# Self-Test: Substitutions in a Minibinder Against a Streptococcus ABC Transporter

The target is an ABC transporter from Streptococcus; the sequence shown may be a single domain of it.

Target sequence: MKADILKAIDELLTLIKDYQISDVQTQINELHYLKNQILNDIQLTDRNKLSIYQSLFPPRGGLSDINYWHNDFELRKRVNEKISTLTTTIANFLLDKV

Starting binder sequence: MSQKLEELIMELKHWINKFEYSFKGSMFLAELVAKEIASGELSEEEFEEYIEQLEEYGEELKKEFKEIKKLIKEVYKQSKKDKKEKKK

A model of the two together, with the target as the first chain:
């Protein structure tokens, strides 16, 4: 649980850097904030969870809008599928009541 | 399946994920509001802010659903096109 979410955050941040995903600076900052809250065992309230969720996945933009483009279809498919898996893991962590 | 069909399915999955994020966010928000009303912890200003957020989710869900419907039709059309190419 704790290890799974921390790994997901780290892998997503690495993918954003390695594949030069643009227009997600706010989300990068929020991912670092969330990581710190988890590492320090800070209990998030439902209001905190919603606030972080809406910063990461706003109605427009954010992590849900990531759509990596590359001419190599297999690379494009692999990268986008991995991003989707990681963002789903983070979303579920935030919206699940423990 | 053809690469074009795979690309359309990937785009459809992208929009399904967007709908799912909006839907889950709106449901969490609705549950939060209900709990805070029940506990008496919600000011009128906070309530109005949450209602505005819920309205925004509603607009995004409508938009996302329209795209999903459009892409399902495109996937079906491409699937039939691929089927004809195989029979040649």
């Amino acid at each position: 649980m704790k290890a799974d979410i921390l790994k997901a955050i780290d892998e997503l941040l690495t993918l954003i850097k390695d594949y030069q995903i643009s227009d997600v600076q706010t989300q990068i900052n929020e991912l670092h904030y969330l990581k710190n809250q988890i590492l320090n065992d800070i209990q998030l309230t439902d209001r905190n969870k919603l606030s972080i969720y809406q910063s990461l996945f706003p109605p427009r933009g954010g992590l849900s809008d990531i759509n990596y483009w590359h001419n190599d279809f297999e690379l494009r498919k692999r990268v986008n599928e991995k991003i989707s898996t990681l963002t789903t893991t983070i979303a579920n962590f935030l919206l699940d009541k423990v | 399946m053809s690469q074009k069909l795979e690309e359309l399915i990937m785009e459809l999955k992208h929009w399904i994920n967007k709908f799912e994020y909006s839907f889950k966010g709106s449901m969490f928000l609705a549950e939060l509001v209900a709990k805070e009303i029940a506990s008496g912890e919600l000011s009128e200003e906070e309530f109005e802010e949450y209602i505005e957020q819920l309205e925004e989710y509603g607009e995004e869900l409508k938009k996302e659903f329209k795209e999903i419907k459009k892409l399902i039709k495109e996937v079906y059309k491409q699937s039939k096109k691929d089927k004809k190419e195989k029979k040649k």

All structures and binding effects described here are computed predictions, not laboratory measurements.

## Trial 1: E36Q

Problem: The starting design is the first working design. Binder residue E36 sits in helix 1. What happens when glutamate gives way to glutamine, similar in size but uncharged?

Solution: E36Q is predicted to diminish binding, so E36 stays. In the working design, E36 forms a salt bridge with target R47. Q36 keeps only a hydrogen bond to R47. Nearby, the backbone of binder E41 gains a hydrogen bond to R47, while binder Y50 loses its own. A likely reason is that a neutral side chain answers the positive charge of R47 less well than an acid does.

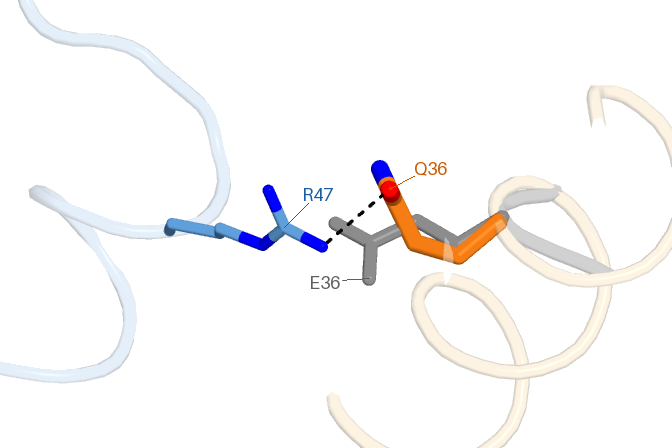
Close-up of E36Q, with the old side chain in gray, the new one in orange and target residue R47 in blue. In every panel, a dashed line is a polar contact in that particular model; the discussion ignores those that don't recur across predictions.

## Trial 2: E7F/M10I

Problem: Two helix 1 residues of the binder change together: E7 becomes phenylalanine and M10 becomes isoleucine. How does this more hydrophobic pair compare with the working design?

Solution: The pair ranks lower in predicted binding, and neither substitution is kept. E7 touches target F73 and makes a salt bridge with target R76; F7 gives up both and leans on target W69 instead. M10 lies against target F73, R76 and K77, whereas I10 reaches only F73. The lost salt bridge may matter, but the trial cannot separate the two changes.

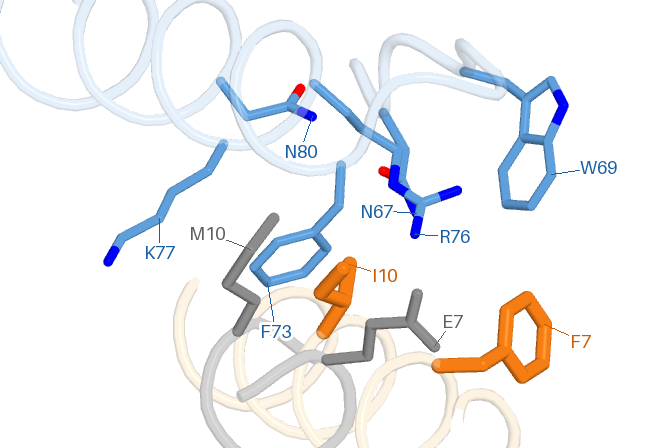
Close-up of E7F and M10I, drawn with target residues N67, W69, F73, R76, K77 and N80.

## Trial 3: F28V

Problem: Further along helix 1 is binder residue F28. Does valine, which is smaller and not aromatic, serve as well here?

Solution: Predicted affinity falls, and F28 remains in the working design. The phenylalanine covers target D46, K49, L50 and L95. V28 still meets L50 and L95 but no longer reaches D46 or K49, and binder K24 loses its hydrogen bond to target N92. The smaller side chain probably fills this partly greasy patch less completely.

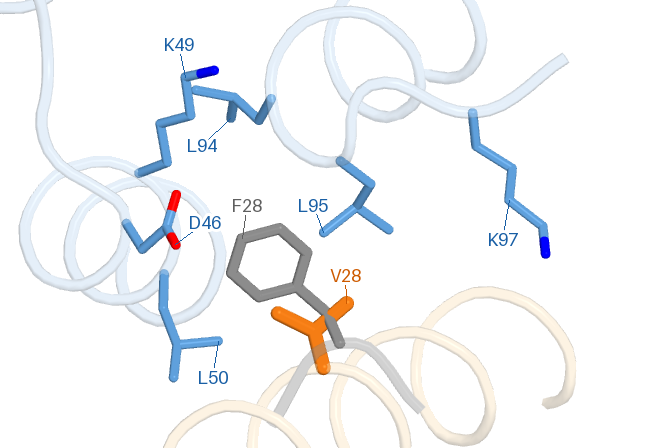
Close-up of F28V, drawn with target residues D46, K49, L50, L94, L95 and K97.

## Trial 4: E49D

Problem: Binder residue E49 is in helix 2. What does shortening its side chain to aspartate do, with the negative charge unchanged?

Solution: This substitution is predicted to be neutral, and the working design keeps E49. Neither the glutamate nor the aspartate holds a lasting contact with the target. With the same charge and no partner to lose, little change is unsurprising.

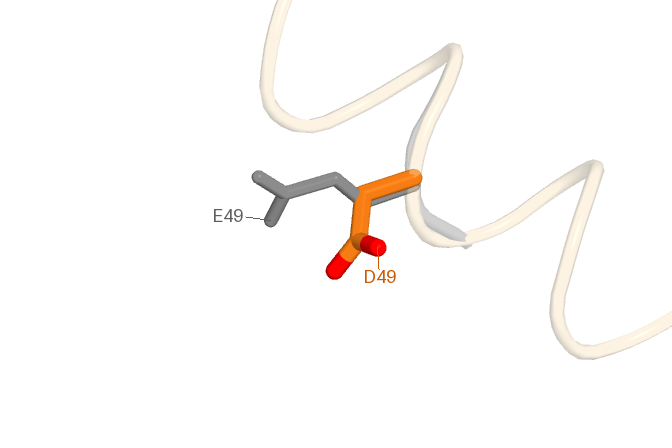
Close-up of E49D, where no target residue is close enough to be drawn.

## Trial 5: E6K/Y21F

Problem: Two helix 1 positions change at once. E6 switches from negative to positive as lysine, and Y21 loses its hydroxyl group as phenylalanine. Where does the double substitution rank?

Solution: It ranks higher in predicted binding, so K6 and F21 both enter the working design. E6 touches target F73, forms a salt bridge with target K77 and sits near the like-charged target E74; K6 keeps only the F73 contact. Y21 hydrogen-bonds to target T87 and T88, including the backbone of T88. F21 loses those bonds but still lies against target F57, S64, T87 and A91, and its backbone still hydrogen-bonds to target Y53. Binder K18 also loses its contact with target S64. Relief of the repulsion near E74 may help, but the contacts mostly shrink and do not fully explain the gain. Nor can it be assigned to either substitution alone.

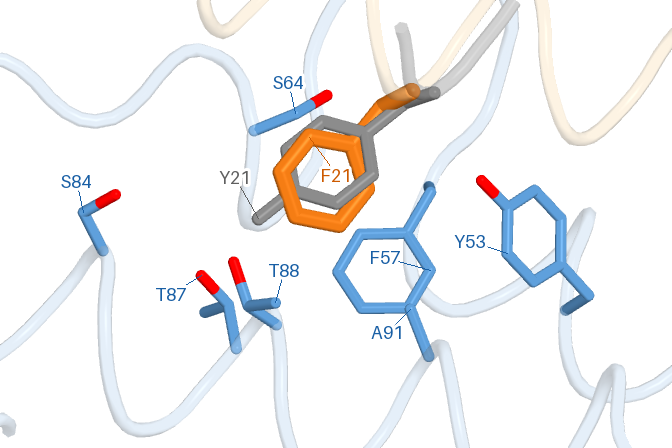
Close-up of Y21F, drawn with target residues Y53, F57, S64, S84, T87, T88 and A91.

## Trial 6: S22N

Problem: Next to F21 in helix 1 is binder residue S22. What follows from replacing this small polar side chain with the longer asparagine?

Solution: S22N is predicted to boost binding, and N22 joins the working design. S22 makes only marginal contact with target P59. The N22 side chain lies against P59 and hydrogen-bonds to its backbone, while binder E60 comes to rest on target R60. The likely benefit is reach: asparagine is still polar but long enough to engage this loop.

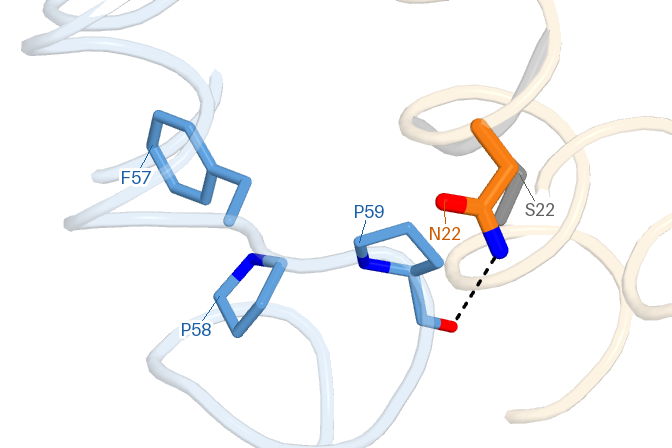
Close-up of S22N, drawn with target residues F57, P58 and P59.

## Trial 7: M10A

Problem: Binder position 10 in helix 1 is tested again, this time alone. How much is lost when methionine is cut back to alanine?

Solution: Very little, by prediction: the substitution is neutral, and M10 stays. Methionine contacts target F73, R76 and K77, while A10 retains only F73. The contacts with the two basic residues therefore seem to contribute little to the predicted ranking.

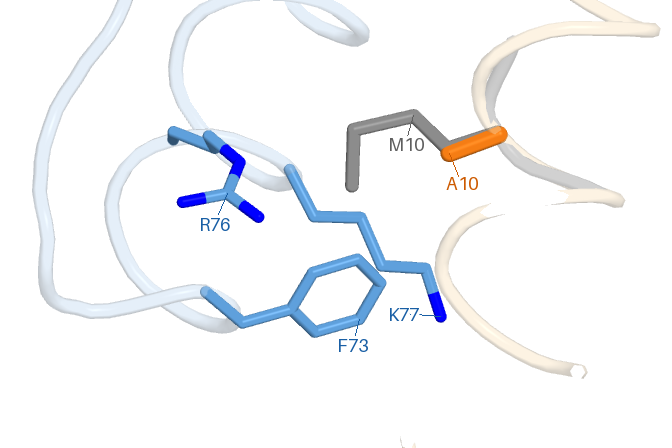
Close-up of M10A, drawn with target residues F73, R76 and K77.

## Trial 8: K18V

Problem: Binder residue K18, also in helix 1, carries a positive charge. Can uncharged valine take its place?

Solution: Predicted affinity holds steady, and the working design retains K18. The lysine pairs with target D65 in a salt bridge, whereas V18 only grazes target S64 and D65. Meanwhile, the side chain of binder N17 gains a hydrogen bond to the backbone of S64. That new bond may offset the lost charge pairing.

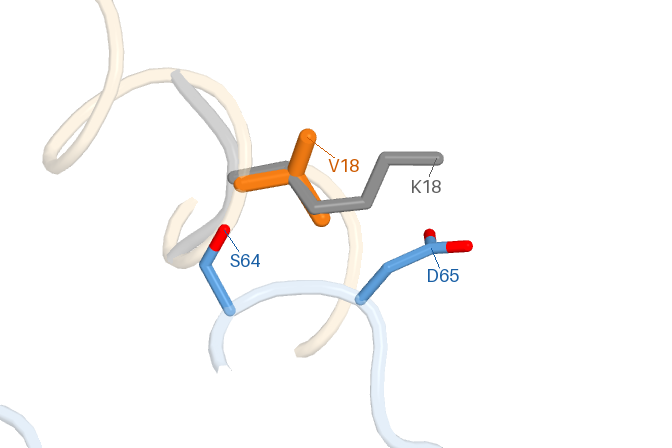
Close-up of K18V, drawn with target residues S64 and D65.

## Trial 9: M10F

Problem: Position 10 now receives a bulky aromatic side chain. Does phenylalanine alter the ranking of the working design?

Solution: Not noticeably; M10F is predicted to be neutral and is not carried forward. M10 touches target F73, R76 and K77. F10 keeps F73 and K77 but exchanges R76 for target N80. One contact replaces another, which may be why the two designs rank alike.

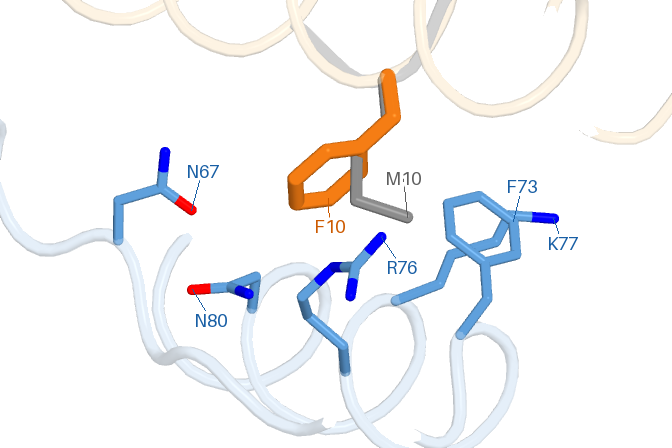
Close-up of M10F, drawn with target residues N67, F73, R76, K77 and N80.

## Trial 10: H14F/K35R

Problem: Two more helix 1 positions of the binder change together: H14 becomes phenylalanine, and K35 becomes arginine. What is the combined effect?

Solution: The pair neither stabilizes nor destabilizes the predicted complex to any clear degree, and the working design is unchanged. H14 and F14 both rest on target D65 and N67. K35 and R35 both form a salt bridge with target D46. With the same partners retained at each site, a flat result is reasonable.

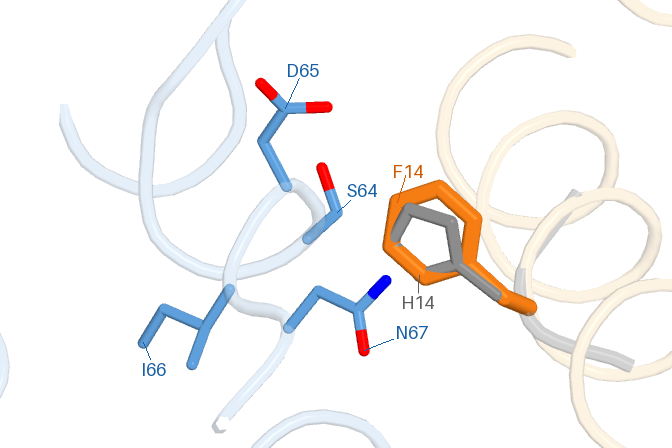
Close-up of H14F, drawn with target residues S64, D65, I66 and N67.

## Trial 11: E7D

Problem: Binder position 7 returns on its own. Here the acid remains but becomes one carbon shorter. Does aspartate do the work of glutamate?

Solution: E7D ranks level with the working design in predicted binding, and E7 is kept. The glutamate touches target F73 and forms a salt bridge with target R76. D7 loses the F73 contact but preserves the salt bridge. Keeping the charge pairing may be enough to hold the ranking.

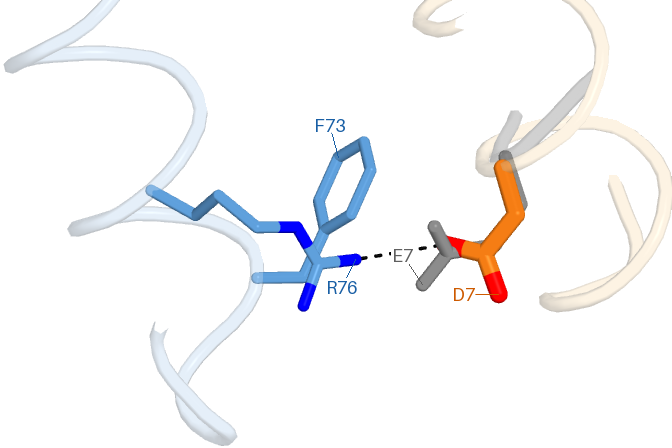
Close-up of E7D, drawn with target residues F73 and R76.

## Trial 12: Q3A/E41D

Problem: Q3, near the start of helix 1, is trimmed to alanine while E41, in the loop between the binder's helices, becomes aspartate. How does the pair rank?

Solution: It is predicted to be neutral, leaving the working design as it was. Q3 lies against target F73, and A3 has no lasting contact. At position 41, both acids come only marginally close to target R47. The Q3 contact at the edge of the helix probably contributes little.

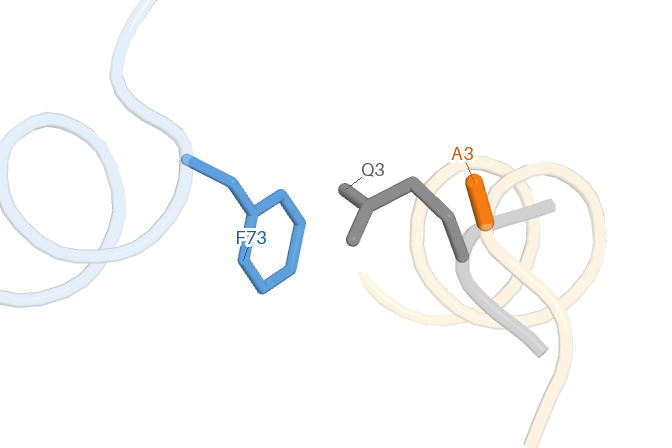
Close-up of Q3A, drawn with target residue F73.

## Trial 13: E60W

Problem: Binder residue E60 sits in helix 2. What changes when its acid is replaced by tryptophan, a large aromatic side chain?

Solution: Predicted binding is essentially unchanged, and E60 stays. Both side chains rest on target P59 and R60, but only the glutamate forms a salt bridge with R60. The broad surface of tryptophan may compensate for the missing charge.

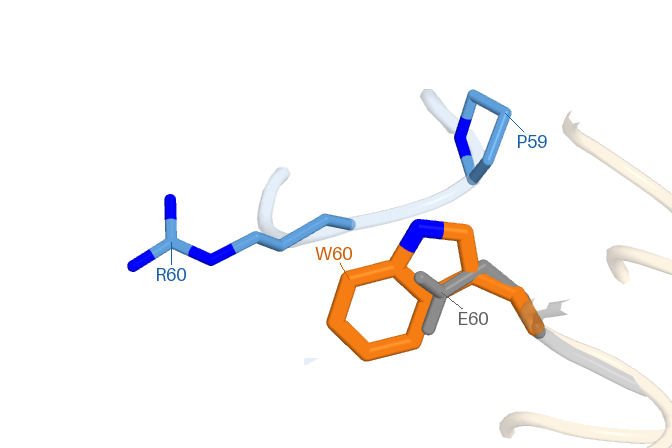
Close-up of E60W, drawn with target residues P59 and R60.

## Trial 14: M10N/E56D

Problem: Position 10 in helix 1 becomes polar asparagine, while E56 in helix 2 shortens to aspartate. Does the working design gain or lose?

Solution: Neither; the pair is predicted to be neutral and is set aside. M10 touches target F73, R76 and K77, while N10 keeps only F73. E56 rests on target P59, whereas D56 forms a salt bridge with target R60. The new charge pairing could balance the smaller contact at position 10, though the trial does not isolate either effect.

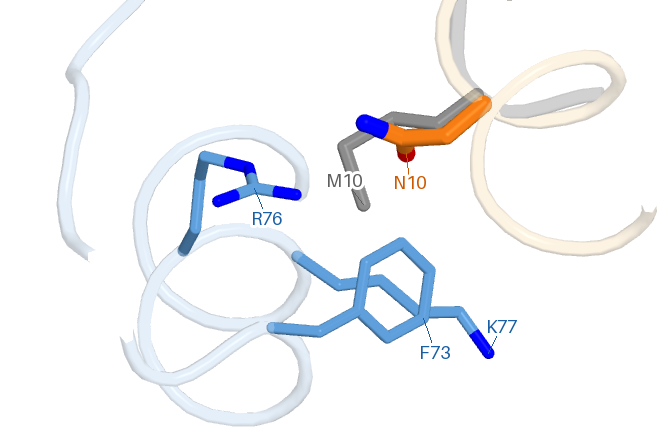
Close-up of M10N, drawn with target residues F73, R76 and K77.

## Trial 15: E46D/Q53L

Problem: Two helix 2 positions change together. E46 becomes the shorter acid aspartate, and Q53 becomes hydrophobic leucine. What is the predicted result?

Solution: The two designs rank about equally, so E46 and Q53 remain. Both acids at position 46 form a salt bridge with target R47. Q53 hydrogen-bonds to target Q54; L53 instead lies against Q54 and target P59, and binder Y50 gains contact with target L50. Added hydrophobic contact may make up for the lost hydrogen bond.

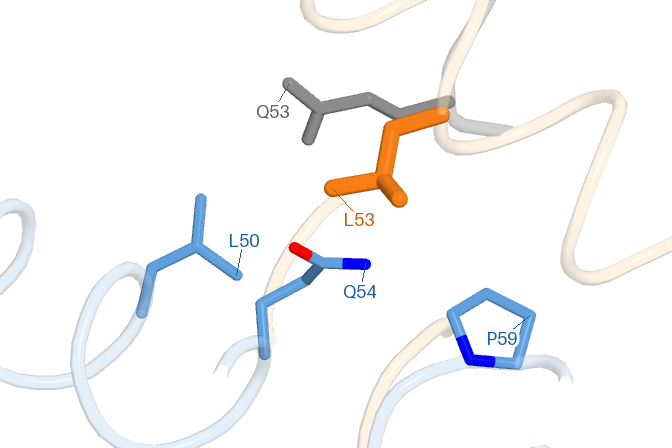
Close-up of Q53L, drawn with target residues L50, Q54 and P59.

## Trial 16: F21Q/Y57F

Problem: Helix 1 position 21 goes from aromatic to polar as glutamine, while helix 2 residue Y57 loses its hydroxyl group as phenylalanine. Where does this leave predicted binding?

Solution: The pair is predicted to be deleterious, and both original residues stay. F21 covers target F57, S64, T87 and A91. Q21 gives up that coverage for a hydrogen bond to target Y53, although the backbone bond to Y53 persists. Y57 loses its hydrogen bond to target Q54 but, as F57, still rests on Q54 and target P59. New contacts from binder K18, E31 and Y50 do not rescue the ranking. Losing the aromatic surface at position 21 is a plausible cause, but the joint trial cannot prove it.

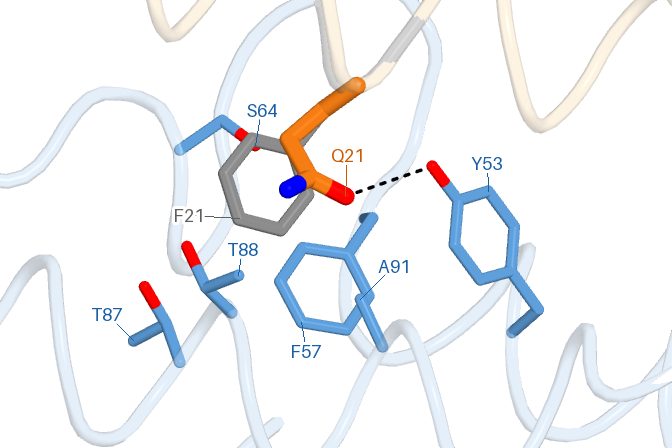
Close-up of F21Q, drawn with target residues Y53, F57, S64, T87, T88 and A91.

## Trial 17: K24Y/Y57E

Problem: K24 in helix 1 becomes tyrosine, and Y57 in helix 2 becomes glutamate. How does this exchange of side-chain types affect the working design?

Solution: It is predicted to destabilize the complex, and neither substitution is adopted. K24 hydrogen-bonds to target N92 and rests on target L95; Y24 only skims L95. Y57 hydrogen-bonds to target Q54 and lies against target P59, but E57 scarcely meets either. Binder Y50 also loses its hydrogen bond to target R47, and binder E56 its contact with P59. Contacts weaken at both sites, so the blame cannot be divided.

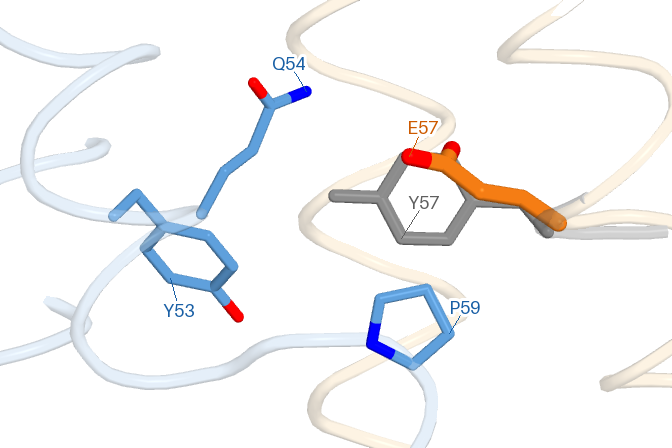
Close-up of Y57E, drawn with target residues Y53, Q54 and P59.

## The Final Design

The best design overall is the working design from Trial 6, which carries E6K, Y21F and S22N. It ranks far higher than the starting design in predicted binding.

Final binder sequence: MSQKLKELIMELKHWINKFEFNFKGSMFLAELVAKEIASGELSEEEFEEYIEQLEEYGEELKKEFKEIKKLIKEVYKQSKKDKKEKKK

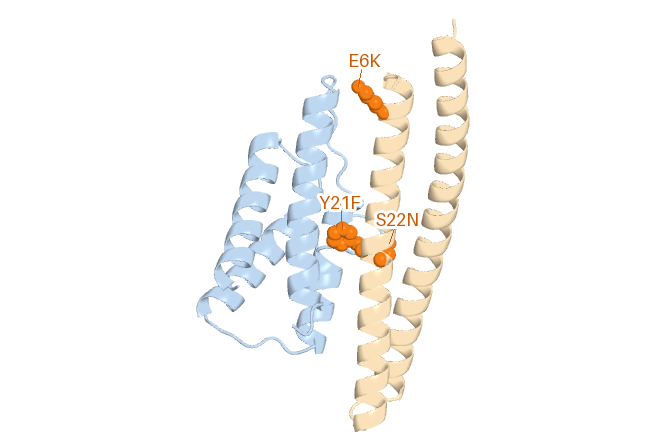
The whole final complex, with the target in pale blue, the binder in pale orange and the side chains that differ from the start as orange spheres.

## What This Target Wants from a Binder

The predictions favor a helix 1 that combines aromatic surface with well-placed polar groups. Position 28 needs a large hydrophobic side chain against target L50 and L95; valine is too small. Position 21 seems to want an aromatic, since phenylalanine appears in an improved pair and glutamine in a weakened one, though neither trial isolates it. Position 22 suits asparagine, which reaches the target loop at P59.

Charge matters most clearly at position 36, where an acid should face target R47. An acid also works at position 7, opposite target R76; either length serves, while phenylalanine appears only in a weakened pair. Lysine at 24 and tyrosine at 57 look worth keeping, but the evidence comes from joint trials.

Other positions are more forgiving. Position 10 accepts alanine or phenylalanine, position 18 accepts valine and position 60 accepts tryptophan, all with little predicted change. What to avoid is trimming F28, neutralizing E36 or, more tentatively, placing a polar side chain at 21. Counting contacts is not enough either: E6K/Y21F ranks higher despite losing several.